# Side-chain substitutions in a minibinder against an SCP2 domain

The target was an SCP2 domain-containing protein from Alicyclobacillaceae: METIDARTIFAGMKTQFDPSAAKGVNAKIVYELSGHDASSWTLSVQDGALDVCEGRDDGRVQAIVRMSSDDFVKVAMGKANPMTLFMTGKLKIEGDPFLAQKFQSFFKKPDNI

The starting design was a 63-residue minibinder: SAEELRAAIEYLLGLARQEAEEDGDKEWQEEVRELMRELREKGPEHYADIMRRVMEVVRKHVN

A model of the two together, with the target as the first chain:
Amino acid sequence: METIDARTIFAGMKTQFDPSAAKGVNAKIVYELSGHDASSWTLSVQDGALDVCEGRDDGRVQAIVRMSSDDFVKVAMGKANPMTLFMTGKLKIEGDPFLAQKFQSFFKKPDNI
Amino acid sequence: SAEELRAAIEYLLGLARQEAEEDGDKEWQEEVRELMRELREKGPEHYADIMRRVMEVVRKHVN
Repeated sequence: METIDARTIFAGMKTQFDPSAAKGVNAKIVYELSGHDASSWTLSVQDGALDVCEGRDDGRVQAIVRMSSDDFVKVAMGKANPMTLFMTGKLKIEGDPFLAQKFQSFFKKPDNI
Repeated sequence: SAEELRAAIEYLLGLARQEAEEDGDKEWQEEVRELMRELREKGPEHYADIMRRVMEVVRKHVN
């Protein structure tokens, strides 16, 4: 866990992205990660193609997910449950909750099988 | 607001549906499906009750 950071998680996401799961989706979402290693990430899905850029896009976004960088890494590694984080206020959603949930489904842990 | 509460319910149920499918827990899948149907069929005056039940179901199944 401590040897993997959010940047590594986002870098790996593009290789695991399933375009068919995003069919018909044209949306942009921002992850605002807080804490010691704070960062912002803009994810765009357009015509089944995923684009991931560090930084906050100044254009329109449909949802913003706010959580600590440590919690984000834990969720990606299967060490924390986003439902628990949401219920305890550690994960916050602004904007469209369906898109936030949909984009979460794109980040499934890479299964070597 | 009712819109905010509905949005929170939708987010939690979406996550719960995904996890219940991944776990293969048929009882959990059925509970989530029922609550999704209730959210769709009932008006906003019921959202607080639906949220309470969603949280109970999630708490029951999340380790």

The site combined a hydrophobic patch (target P82, M83, F86, M87, L91 and I93) with a helix bearing P97, A100, Q101, Q104 and S105. The binder laid its first helix across both, while its other two helices reached the target's methionines.

All structures and binding effects described here were predicted by computation, and none was measured. Each step was compared with the parent, the best design up to that point. Substitutions always refer to the binder.

## Step 1: A7M, Y11N, E22W and V62L

This variant was far inferior to the starting design by the score, and no reliable complex was predicted. Binder Y11, in the first helix, had spanned target F86, L91, I93, P97, A100 and Q101, a reach that a short, polar asparagine could hardly match. That was the likeliest cause, although methionine might also have crowded target P97, where A7 had rested.

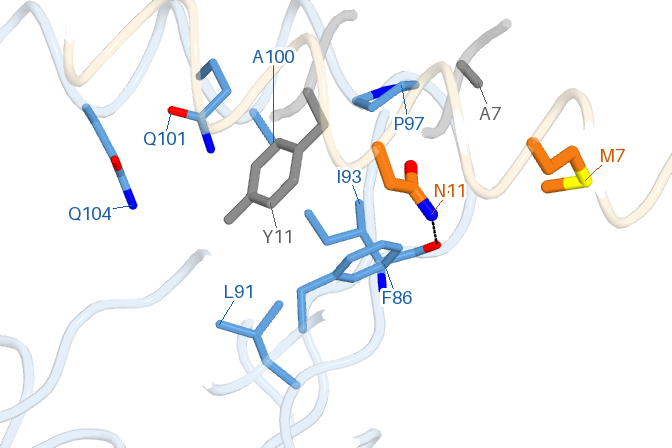
Y11N and A7M near target F86, I93, P97 and Q101, with old side chains gray, new ones orange and target residues blue. In every panel, a dashed line is a polar contact in that particular model; a bond that most other predictions lack is treated as absent in the text.

## Step 2: L15M

L15M was superior by the score and became the parent. In the first helix, methionine touched the same target residues as leucine had: P82, M83, Q101 and Q104. Its flexible, unbranched chain may have fitted them more comfortably, but the contacts alone did not explain the gain.

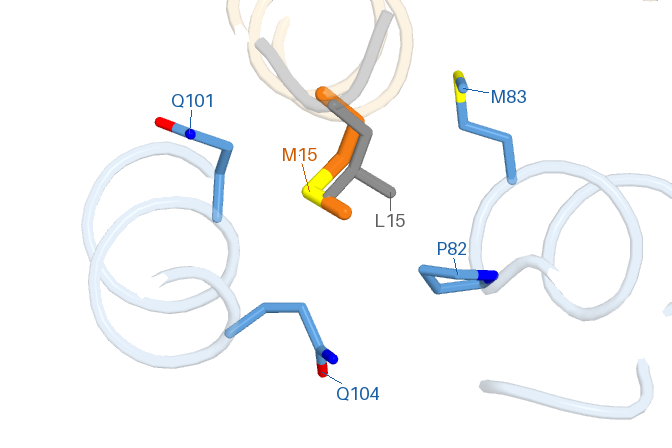
L15M beside target P82, M83, Q101 and Q104.

## Step 3: L12F, G14D, A16V and E19Q

The score placed these first-helix substitutions far below the parent, and the binding mode became uncertain. Binder L12 had nestled against target M83, F86 and M87, where a rigid ring may not have fitted. Binder G14 and A16 had only grazed target Q101 and M83, respectively, so added charge or bulk there could also have contributed.

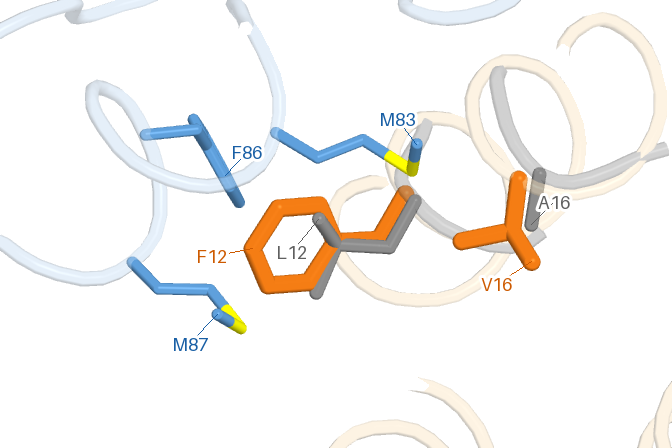
L12F and A16V, overlaid on the parent's pose, with target M83, F86 and M87.

## Step 4: L12F, E19F, E22D and V62L

This combination was far inferior by the score, with no dependable placement on the target. The recurrence of L12F strengthened the suspicion of crowding without proving it. E19F also removed the group that had hydrogen-bonded to target N81, while binder E22 had lacked a steady partner.

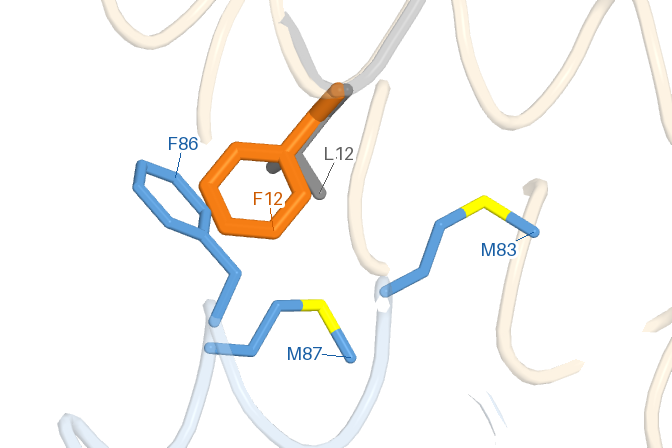
L12F, overlaid on the parent's pose, against target M83, F86 and M87.

## Step 5: V62I

V62I was about level with the parent by the score and was not kept. In the loop at the binder's C-terminus, valine had touched target N81. Isoleucine, one carbon larger, reached M83 as well, but an extra contact at this edge brought no evident benefit.

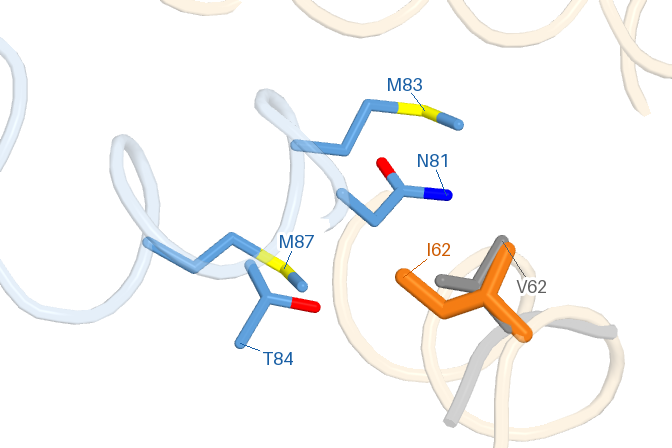
V62I near target N81, M83, T84 and M87.

## Step 6: E10L and G14L

The pair proved far superior by the score, and both were carried forward. Binder E10 had only brushed target P97, and G14 had scarcely met Q101. Now L10 packed against P97 and F98, and L14 against F98 and Q101. Binder Y11 gained a hydrogen bond to target Q104, while M15 lost touch with Q101 and Q104.

Sitting one helical turn apart, the leucines probably helped by covering the nonpolar rings of P97 and F98. Replacing glycine may also have steadied the helix. Neither substitution was tested alone, so the credit belonged to the pair.

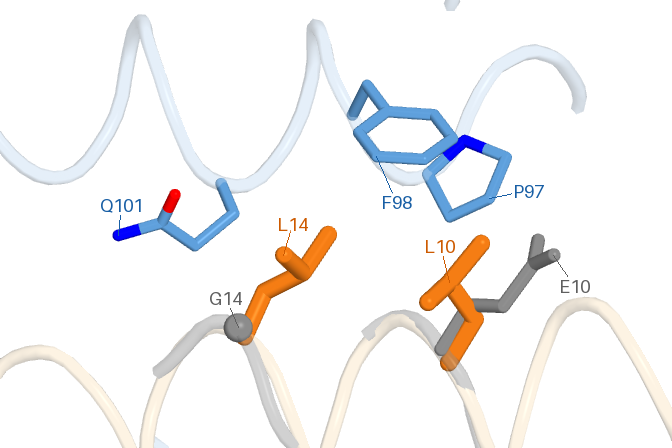
E10L and G14L facing target P97, F98 and Q101.

## Step 7: M15L, E19Q, M36I and M55K

By the score this variant was comparable to the parent, which stayed. Binder L15 kept target P82 and M83 and added Q101, but the hydrogen bonds from binder 19 to N81 and from Y11 to Q104 disappeared. Position 36, in the second helix, remained off the interface. In the third helix, K55 still leaned on target M87, presumably using its hydrocarbon stem much as methionine had.

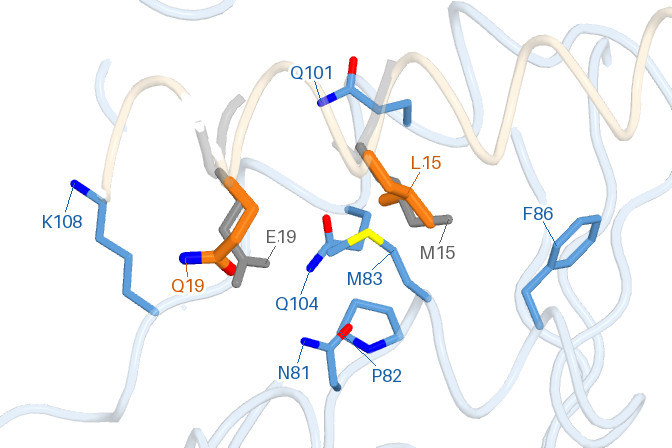
M15L and E19Q among target N81, P82, M83 and Q101.

## Step 8: L10K, L12Q, Q18N and M55L

These substitutions were far inferior by the score and left the complex poorly defined. Two leucines that had covered nonpolar target surface, L10 on P97 and F98 and L12 on M83, F86 and M87, became polar together, plausibly weakening both patches. Q18N also shortened a side chain that had hydrogen-bonded to target Q101.

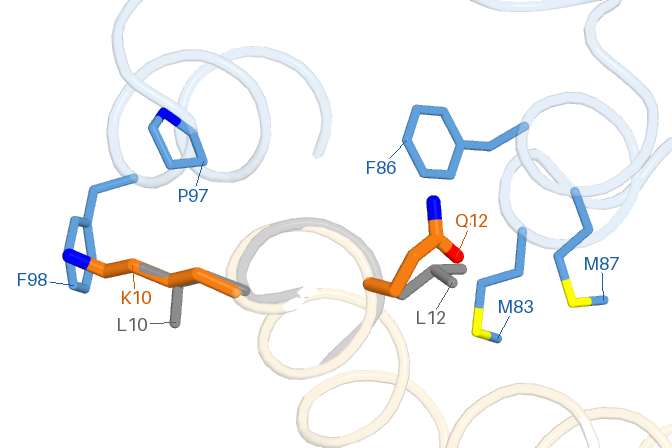
L12Q and L10K, overlaid on the parent's pose, with target M83, F86, M87, P97 and F98.

## Step 9: E19Q

Alone, E19Q left the score essentially unchanged and was set aside. Glutamine stayed against target M83 but gave up the hydrogen bond to N81, while binder M15 picked up F86. Neither that bond nor the negative charge appeared essential.

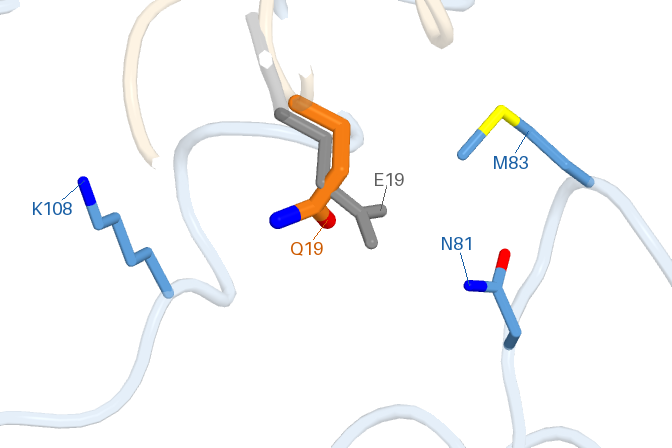
E19Q near target N81, M83 and K108.

## Step 10: M15L, E19Q, A48S and V54A

The variant was roughly equal to the parent by the score and was not retained. As in step 7, binder L15 added target Q101, and the hydrogen bonds to N81 and Q104 were lost. Positions 48 and 54, in the third helix, had no steady target contact before or after. Leucine thus seemed acceptable at 15 in this background, despite methionine's earlier advantage.

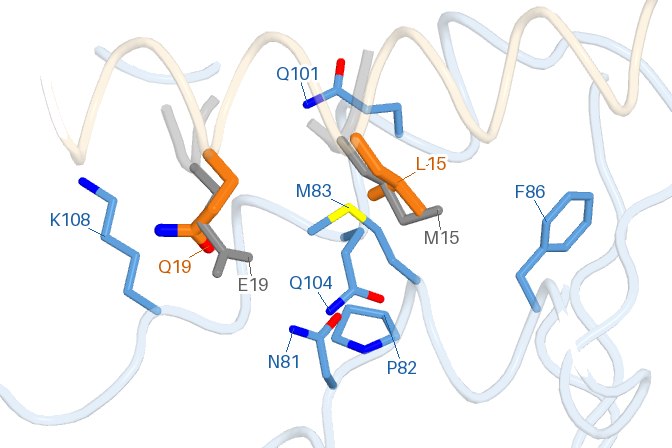
M15L and E19Q with target N81, P82, M83 and Q101.

## Step 11: L10W

L10W was inferior by the score. Tryptophan met the same target residues as leucine, P97 and F98, so its bulk recruited no new partner. The broad, rigid ring may have matched their shape less well, though the contacts did not reveal why.

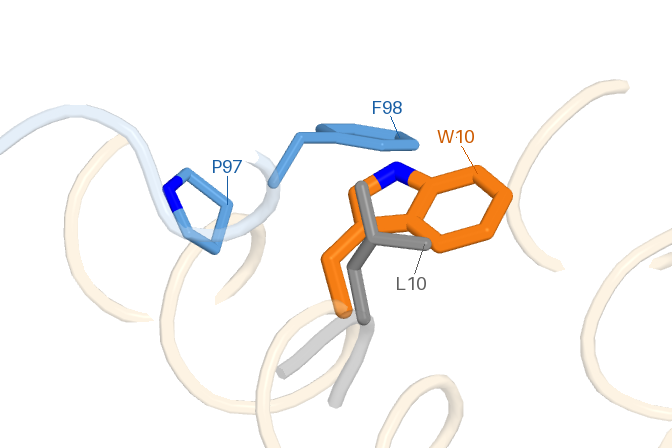
L10W against target P97 and F98.

## Step 12: L14W

The score also rated L14W inferior to the parent. Tryptophan retained target F98 and Q101 and extended to P97, but binder L10 lost both P97 and F98, and Y11 lost L91. The large ring apparently gained its surface by displacing its neighbours.

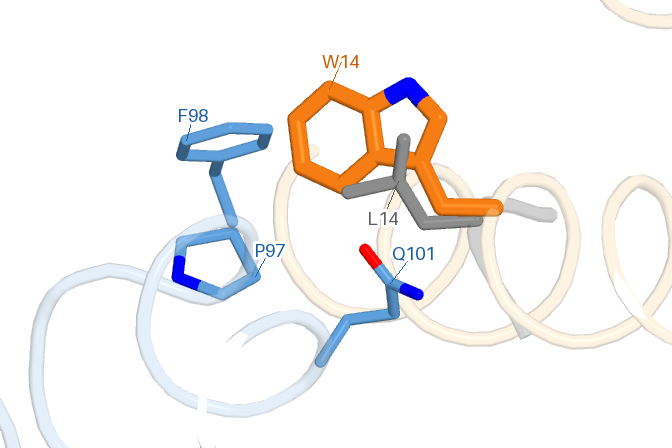
L14W beside target P97, F98 and Q101.

## Step 13: L10I and Y11L

Together these were far inferior by the score. Binder I10 still touched target P97 and F98, but L11 kept only F86 and I93, giving up L91, A100, Q101 and the hydrogen bond to Q104. Hydrophobicity alone seemed no replacement for tyrosine's length and hydroxyl, although L10I may have shared the blame.

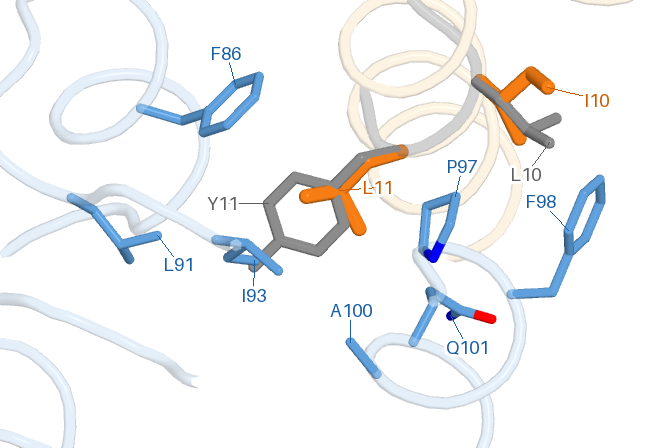
Y11L and L10I near target F86, L91, I93, P97, F98 and Q101.

## Step 14: L5A, E19Q, M36L and V62I

This set was superior by the score, and all four entered the new parent. Binder Q19 stayed on target M83 and hydrogen-bonded to K108 in place of N81, I62 moved from N81 to M83, and M15 gained F86. Positions 5 and 36 made no steady target contact.

E19Q and V62I had each been neutral alone. The gain may have come from combining them, or from L5A and M36L adjusting the binder's own packing.

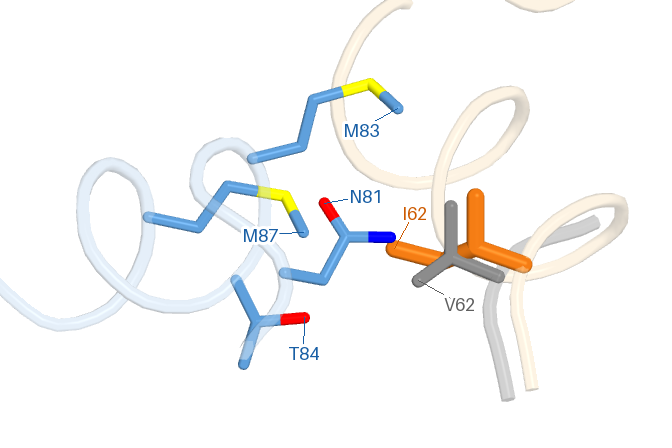
V62I with target N81, M83, T84 and M87.

## Step 15: L10I and I62Y

By the score, this pair was far inferior to the new parent. Binder I10 preserved the contacts with target P97 and F98, whereas Y62 left M83 for the polar N81. That exchange may have been costly. However, L10I had now featured in two large declines, and isoleucine's branching near the backbone suits a helix less well than leucine's shape does.

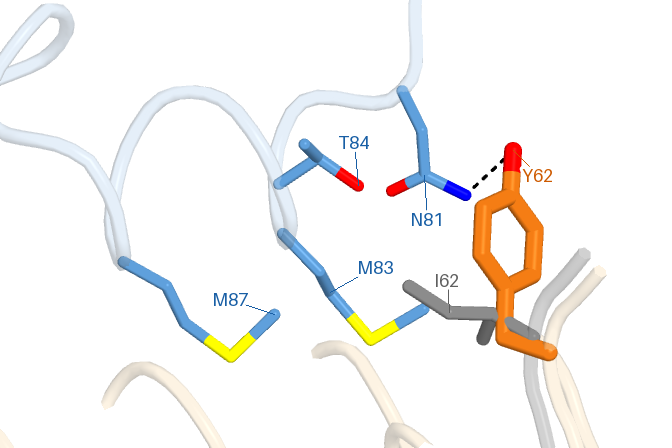
I62Y near target N81, M83, T84 and M87.

## Step 16: L12I, M15D, R59Y and I62R

The result was far inferior by the score, and the binder could not be placed with confidence. M15D put a charge where methionine had covered target P82, M83 and F86, probably a costly place to shed water. The other substitutions all altered contacts with the same patch, including binder R59 on M87 and I62 on M83, so no single cause could be assigned.

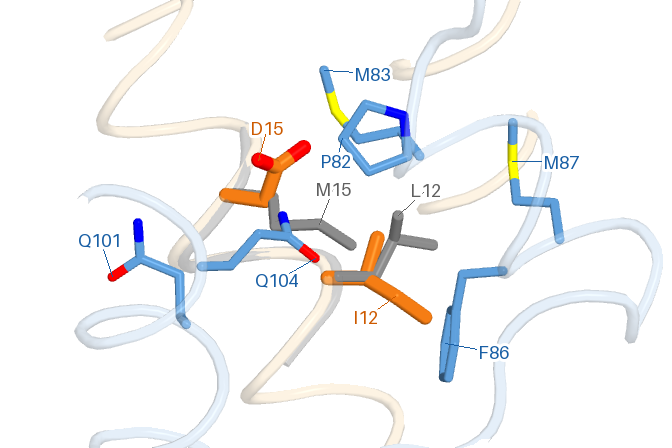
M15D and L12I, overlaid on the parent's pose, with target P82, M83, F86 and M87.

## Step 17: Y11G

Y11G was far inferior by the score and yielded no trustworthy complex. Glycine removed the side chain that had packed against target F86, L91, I93, A100 and Q101 and hydrogen-bonded to Q104, and it may have loosened the helix too. This lone substitution supported what steps 1 and 13 had suggested: Y11 anchored the predicted interface.

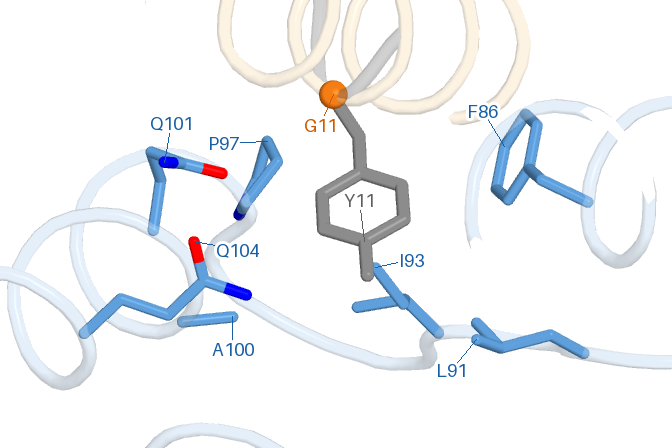
Y11G amid target F86, L91, I93, A100, Q101 and Q104.

## The best design

The best design came from step 14: SAEEARAAILYLLLMARQQAEEDGDKEWQEEVRELLRELREKGPEHYADIMRRVMEVVRKHIN

It carried L5A, E10L, G14L, L15M, E19Q, M36L and V62I. It was far superior to the start by the score, and its interface was predicted with confidence.

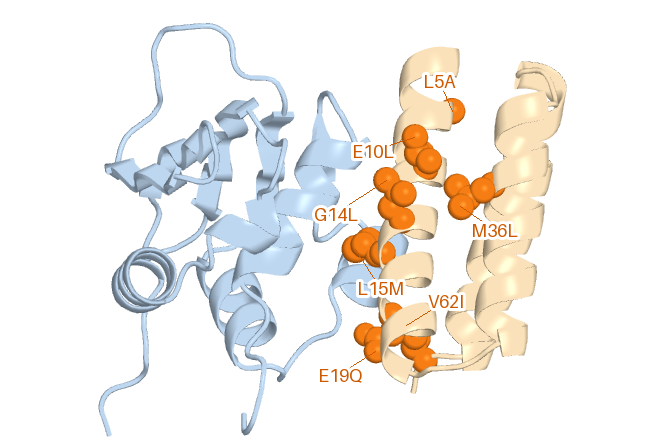
The final complex, with the target pale blue, the binder pale orange and side chains differing from the start as orange spheres.

## What this target wants from a binder

The predictions favored a first helix with a broad hydrophobic face, centred on tyrosine at binder position 11, which linked target F86, L91 and I93 to Q101 and Q104. Leucines at 10 and 14 suited target P97 and F98. Leucine at 12 and methionine at 15, or possibly leucine there too, suited the patch around M83 and F86. Binder W28, M55, V58, R59 and I62 completed the cover of target M83 and M87.

Polar side chains fitted the rim, where binder Q18 hydrogen-bonded to target Q101, and Q19 and E22 met K108 through a hydrogen bond and a salt bridge. Positions 19 and 55 tolerated some change in charge.

The predictions disfavored shrinking Y11 and placing tryptophan at 10 or 14. With less certainty, because other substitutions came along, they also disfavored isoleucine at 10, replacing L12, a charge at 15, and tyrosine or arginine at 62.